User: A glutamate on one strand of this target hydrogen-bonds to the backbone of an antibody loop. How do substitutions around it affect binding?

The target is ribosomal protein S18-alanine N-acetyltransferase from Terriglobus: MIVRPASAADTDDVLAMIRAVPDLPQWGREALAVTTFGVRSAGAPVRRLLVAEDGGKLAGFVQFVVLLDEAELEGMAVQRACRGQGVGRLLLQHAVEIVRADGATRFHLEVRRSNEAALQLYRSAGFVEVGARRSYYAQPVEDALLLQLSLAKNG

The starting antibody Fv is: VH: EVQLQQSGAELVRPGSSVKISCKGSGYTLTDYAINWVKQRPGQGLEWIGQIDLEDSLTNYNGKFKGKATLTADKSSSTAYMQLSSLTSEDSAVYFCASLHFSRKGVHDFWGQGTSVTVSS VL: DIVLTQSPASLTVSLGQRATISCRASESLGGPFLPLFHWYQQKPGQPPKLLIYRASILASGIPARFSGSGSRTDFTLTINPVEADDVATYYCQQGNFLPPTFGGGTKLEIK

Backbone model:
């Protein structure tokens, strides 16, 4: 299992994983391409997309953005056949390392309140609840919990 | 404090070109992109493109490729936009703008606007 | 291009009332913390002025009677209470995807 930055060749597979998980932002092809391969400038948001690969087949992805000292996990998914094998933890660990290296001191995310598996993963990584958003998700309508990981620069 | 000063109004003929300047003063603008925005009378806003003052890298709205050309002079903190092959559809007010992100919040800086009128 | 659909196109309210302006994006513009979605105010003869940054953060110097909310595709600007100085056109704008795009605008008028 290898975690690496996505390339343009991964776009169709990542889109398929996004479409399989309605709670994720439903990004189009062009939007995803801009996120991964757009021009960067100082002080602008930096969006990154990592994929987990096993034998040439994508097992999952994580997408996140960094702006100044803040970062946000925008989406993460693991292929159904690959769940329960630590793929989500590996993706999250790599994202945290990159977010810290990019200079963020806070890493945020949102998650469906009833998603016990995701909550367990995030809490084990040190994320704590900092709020909620009422009726954030649909099908069914449900609140999101807002979580934050504090990151210390060099210690 | 950051200020963006644009060149004055232009009255031009169809088929000609015009070049609008946007001069920055105050903080160093080399860390930020200068954006150009078009507004026709009574109309909404359209993003034309941006140019990074440090390395002159540009991004254009595809609708304005071939119409607008963005350049910059880092030493004078000035961005330029040239509009070519002018038609009545190019009559508008053109703004330059930059967003400044900091831990204290965000500030937007806009030029005063440059009116371009294309008429015979 | 990402289409931002504002509603209503115009809005007439009495002084002291609440004004609510909606903006819907054709694609998700990010999560609840870092959506690159902004609200601008524009008065005649002036450039636009940033009101709300990242959907919910007041820009410097903007009074607290302005507020924003939303993430992903659905965003709202609220002005409460409306004052005479608020007569203007309001635009939503996304910067998540190239090209950045604006909504069509909402004119606010006082009854």

Expert: That glutamate is E72, and the loop is CDR-L1. Every structure and outcome here is a computer prediction, not a measurement. H: and L: mark the antibody's heavy and light chains, each numbered sequentially, and target residues have no prefix.

User: L:L34 lies against V65, L67, E70, A71 and E72, its backbone bonded to E72, while L:L98 in CDR-L3 grazes V34. Is binding enhanced by L:L34A + L:L98Y?

Expert: No, predicted binding is greatly diminished, and no reliable pose emerges. Alanine probably leaves a partly hydrophobic patch uncovered, though the tyrosine may share the blame.

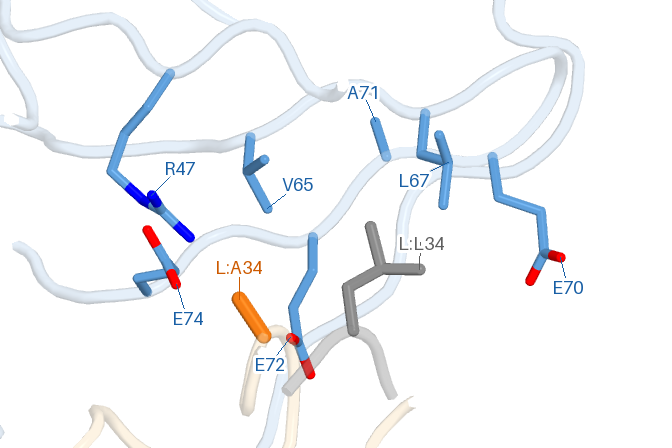
L:L34A is overlaid on the parent pose, with the old side chain gray, the new one orange and target residues including V65, L67 and E72 blue. In every panel, a dashed line is a polar contact in that particular model; the discussion ignores those that don't recur across predictions.

User: L:P32 rests on E110 and L146. If the parent sequence acquires L:P32Y, which way does binding move?

Expert: Probably nowhere; the prediction stays flat. Tyrosine contacts R133 and L146, and its backbone bonds to E72, perhaps just offsetting the lost packing on E110.

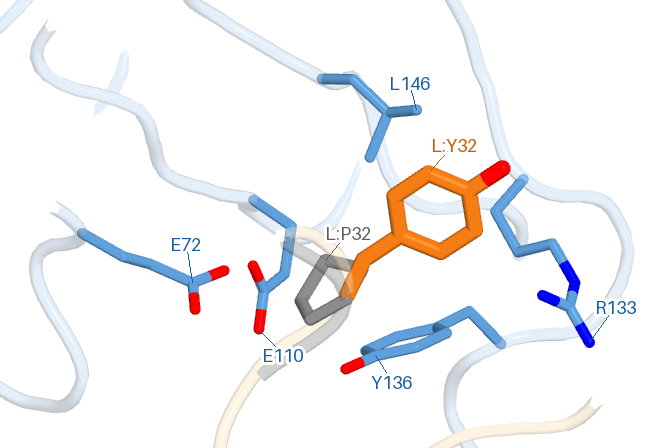
L:P32Y appears with E72, E110, R133 and L146.

User: L:G30 only brushes E74. Is it true that L:G30K leaves binding unaffected?

Expert: No, binding is expected to drop, and the pose is uncertain. Lysine looks suited to these acidic surroundings, but the loop may need glycine's small size or flexibility.

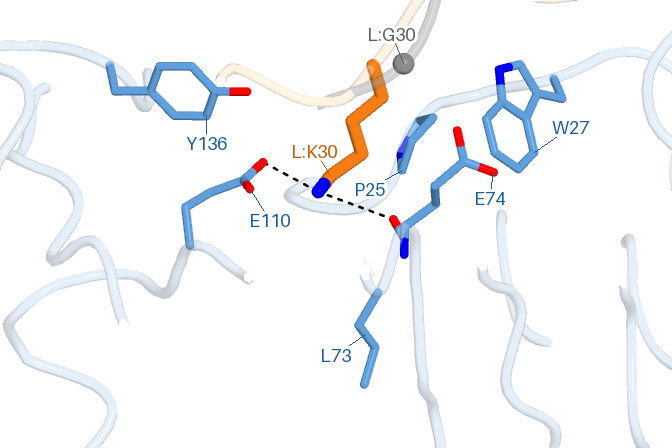
L:G30K is shown near W27, E74 and E110.

User: H:G105, in CDR-H3, has no stable contact with the target. Does H:G105Y do anything at all?

Expert: Yes, it greatly strengthens predicted binding and joins the parent sequence. The tyrosine makes no lasting contact either. Elsewhere, H:R103 approaches the similarly charged R106, and L:F97 leaves W27. These changes don't explain the gain, though replacing glycine might steady the loop.

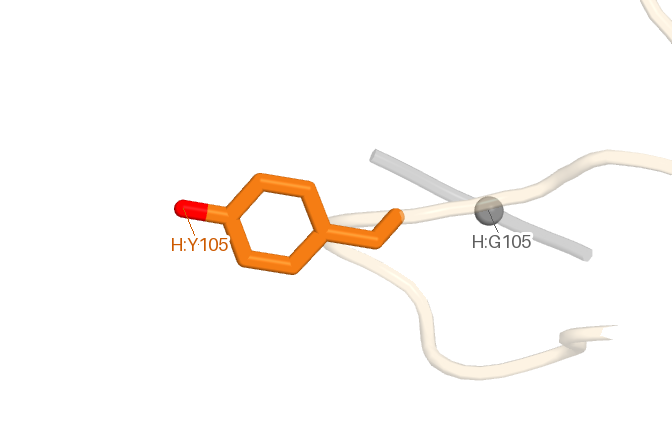
H:G105Y is shown with no target residue close enough to draw.

User: H:F101 in CDR-H3 lacks a steady contact, and L:P32 still touches E110 and L146. Does H:F101L + L:P32Y enhance binding?

Expert: No, computed binding is sharply diminished. Leucine skims L67, and tyrosine repeats its earlier contacts. Since L:P32Y alone is neutral in the starting design, suspicion falls on losing the phenylalanine, which may support its loop, but that substitution isn't isolated.

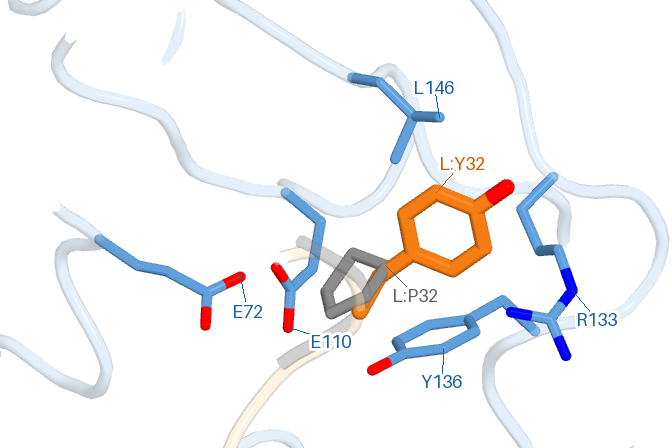
This variant's L:P32Y appears beside E72, R133 and L146.

User: H:H100 sits against L68. Where would H:H100D send binding?

Expert: Downward, according to the prediction. Aspartate holds no steady contact, and H:R103 loses its packing and backbone hydrogen bond with E70. A negative charge plausibly fits poorly beside hydrophobic L68 and acidic D69 and E70.

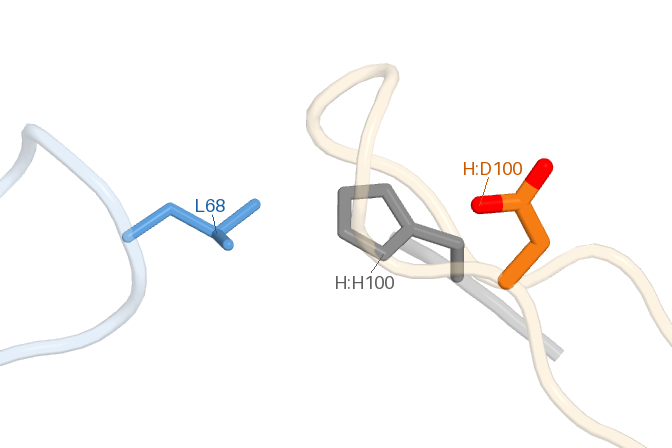
H:H100D is drawn with L68.

User: H:R103 touches E70, bonds to it through the backbone and lies near R106. Would H:R103K leave binding unaffected?

Expert: Yes, it is predicted to be essentially unaffected, so arginine stays. Lysine keeps both interactions with E70, as makes sense for a similarly long side chain on the same backbone. Losing the close approach to R106 brings no evident benefit.

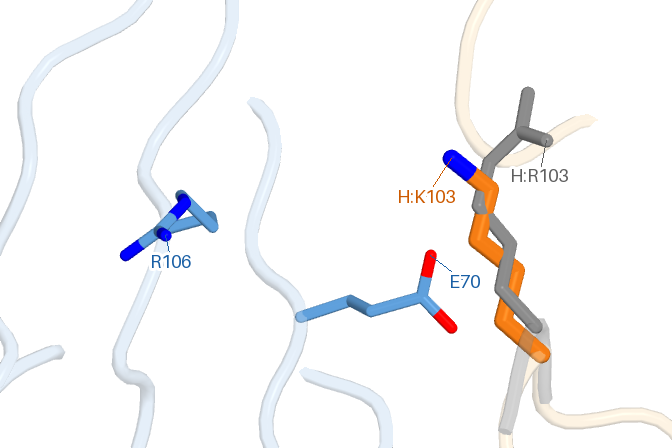
H:R103K is shown with E70 and R106.

User: Its neighbour H:S102 contacts L68. Does H:S102A do anything?

Expert: Not really; it is computed to be neutral and isn't kept. Alanine touches both L67 and L68, while L:F97 loses contact with R47. The serine hydroxyl seems dispensable.

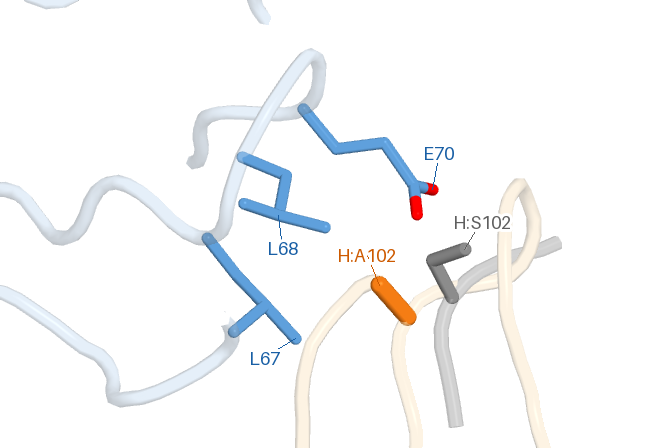
H:S102A appears with L67, L68 and E70.

User: H:Q50 in CDR-H2 hydrogen-bonds to S41. L:S28 touches P25, and its backbone bonds to W27. Is binding enhanced by H:Q50E + L:S28K?

Expert: No, modelled binding is much diminished. Those contacts survive, and lysine adds a salt bridge to E110. However, L:L34 loses V65, and framework residue L:R72 loses D23 and P25. The new charge pair may come at the cost of the light chain's fit, though either substitution could be responsible.

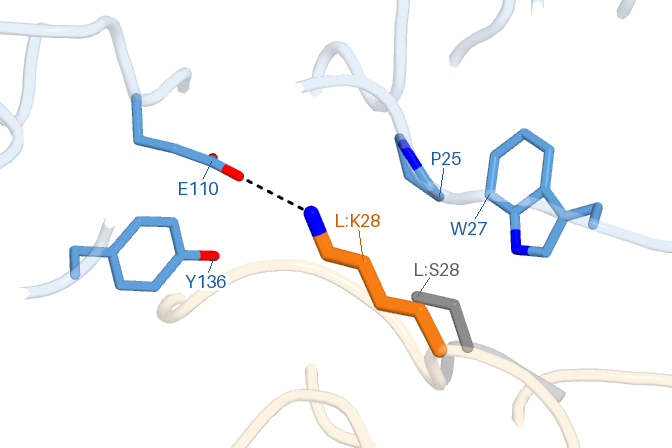
L:S28K is drawn among P25, W27, E110 and Y136.

User: L:R54 in CDR-L2 forms a salt bridge with E70, and L:G95 in CDR-L3 just reaches P45. Which way would binding go with L:R54K + L:G95S?

Expert: Most likely downward, in the prediction. Both contacts persist, while H:N59 gains a hydrogen bond to S41 and L:F33 reaches V130, so the contacts don't account for the decline.

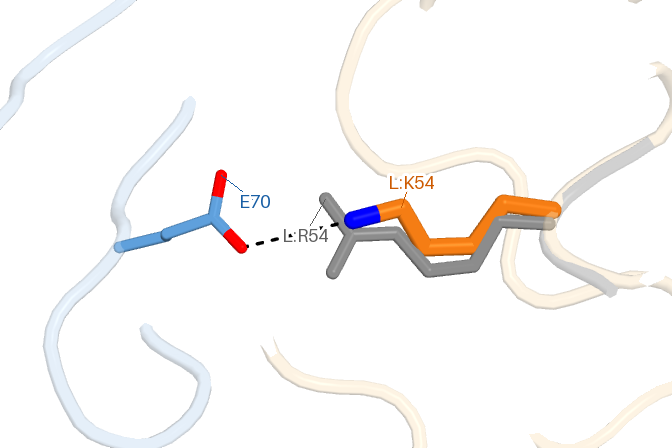
L:R54K is shown beside E70.

User: The backbone of L:N96 hydrogen-bonds to R47. Is it true that L:N96D makes no difference?

Expert: No, predicted binding drops steeply, with no dependable pose to explain why. An acid near arginine sounds attractive, but a backbone bond doesn't mean the side chain is placed for a salt bridge.

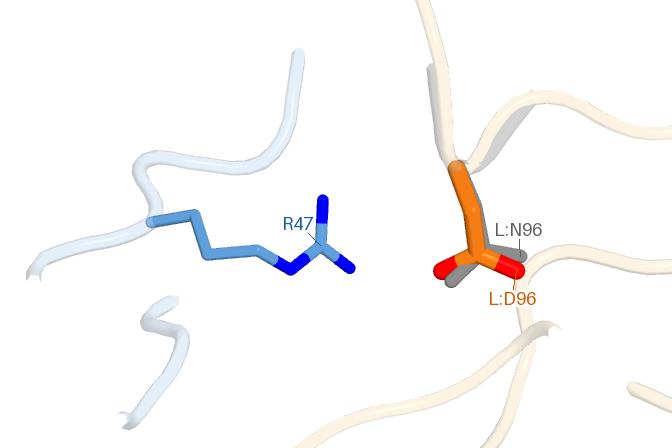
L:N96D is overlaid on the parent pose next to R47.

User: L:G31 bonds to E72 through its backbone. Does L:G31H have any effect?

Expert: Yes, it severely weakens computed binding. Histidine contacts E72 and hydrogen-bonds to E110 and the backbone of E74. Yet the backbone bonds from this position and L:F33 to E72 disappear, as does that from H:R103 to E70, and L:L34 leaves V65. The added bulk probably distorts the loop's grip.

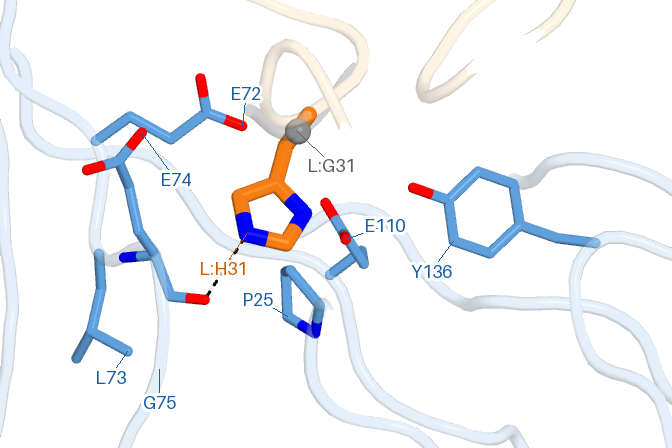
L:G31H appears among E72, E74 and E110.

User: L:R54 pairs with E70, and L:F97 lies against A31, V34 and R47. Does L:R54G + L:F97M enhance binding?

Expert: No, expected binding is greatly diminished. Glycine merely grazes L67, methionine meets E30 and A31, and the pose shifts. H:D52 gains a salt bridge to R40, but H:Q50 loses its bond to S41 and H:R103 lets go of E70. Removing the arginine, the aromatic ring or both may unseat the antibody.

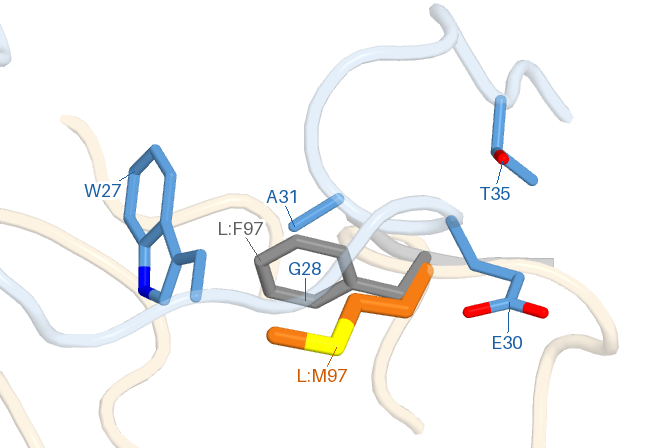
L:F97M is shown near W27, E30 and A31, with the parent overlaid on the new pose.

User: H:Q50 bonds to S41, and L:P32 rests on E110 and L146. If the parent sequence acquires H:Q50M + L:P32Y, where does binding move?

Expert: Upward, the prediction says, and both substitutions are kept. Methionine trades the S41 bond for nonpolar contact with V39. Tyrosine lies against R133 and L146, with backbone bonds to E72 and E110. Its earlier neutrality hints that methionine matters, but without H:Q50M alone, the credit belongs to the pair.

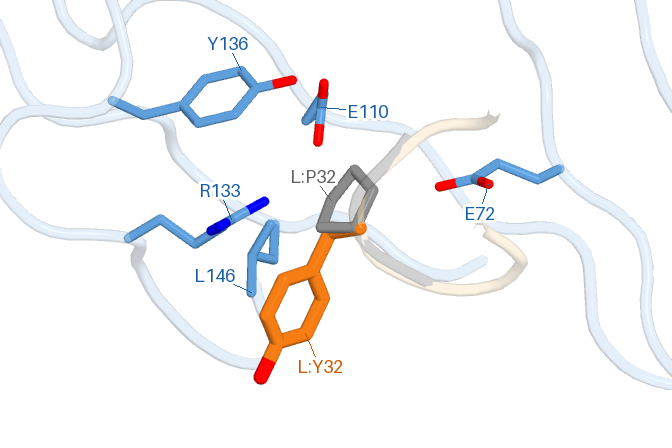
This variant's L:P32Y is drawn with E72, E110, R133 and L146.

User: Which design comes out best overall?

Expert: The one carrying H:Q50M + H:G105Y + L:P32Y, which has a confidently modelled interface and far better predicted binding than the start: VH: EVQLQQSGAELVRPGSSVKISCKGSGYTLTDYAINWVKQRPGQGLEWIGMIDLEDSLTNYNGKFKGKATLTADKSSSTAYMQLSSLTSEDSAVYFCASLHFSRKYVHDFWGQGTSVTVSS VL: DIVLTQSPASLTVSLGQRATISCRASESLGGYFLPLFHWYQQKPGQPPKLLIYRASILASGIPARFSGSGSRTDFTLTINPVEADDVATYYCQQGNFLPPTFGGGTKLEIK

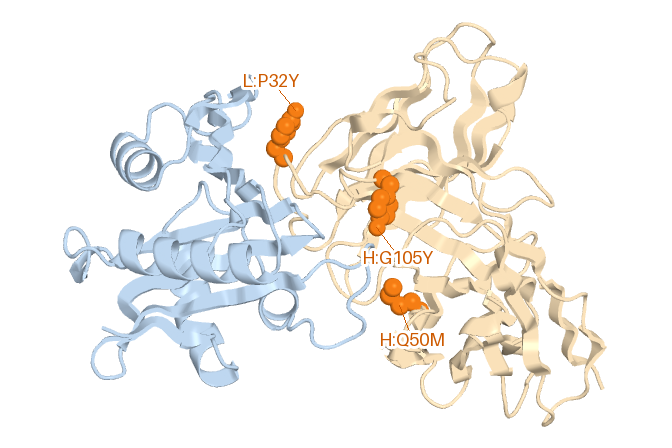
The final complex shows the target in pale blue, the antibody in pale orange and the substituted side chains as orange spheres.

User: So what does this target want from a binder?

Expert: The predictions favor a CDR-L1 that offers its backbone to E72, with glycine at L:G30 and L:G31, an aromatic L:F33 against H108 and L146, and a hydrophobic L:L34 over V65 and L67. Around that core, the best design keeps positive L:R54 at E70 and aromatic L:F97 on A31, V34 and R47, although the evidence for these, as for L:L34, comes from paired substitutions.

They also favor H:Y105, despite its lack of steady contact, and nonpolar H:M50 together with L:Y32. H:S102 tolerates alanine, and H:R103 tolerates lysine. They argue against bulk at the CDR-L1 glycines, aspartate at H:H100 or L:N96, and new polar contacts gained at the expense of existing backbone bonds and packing.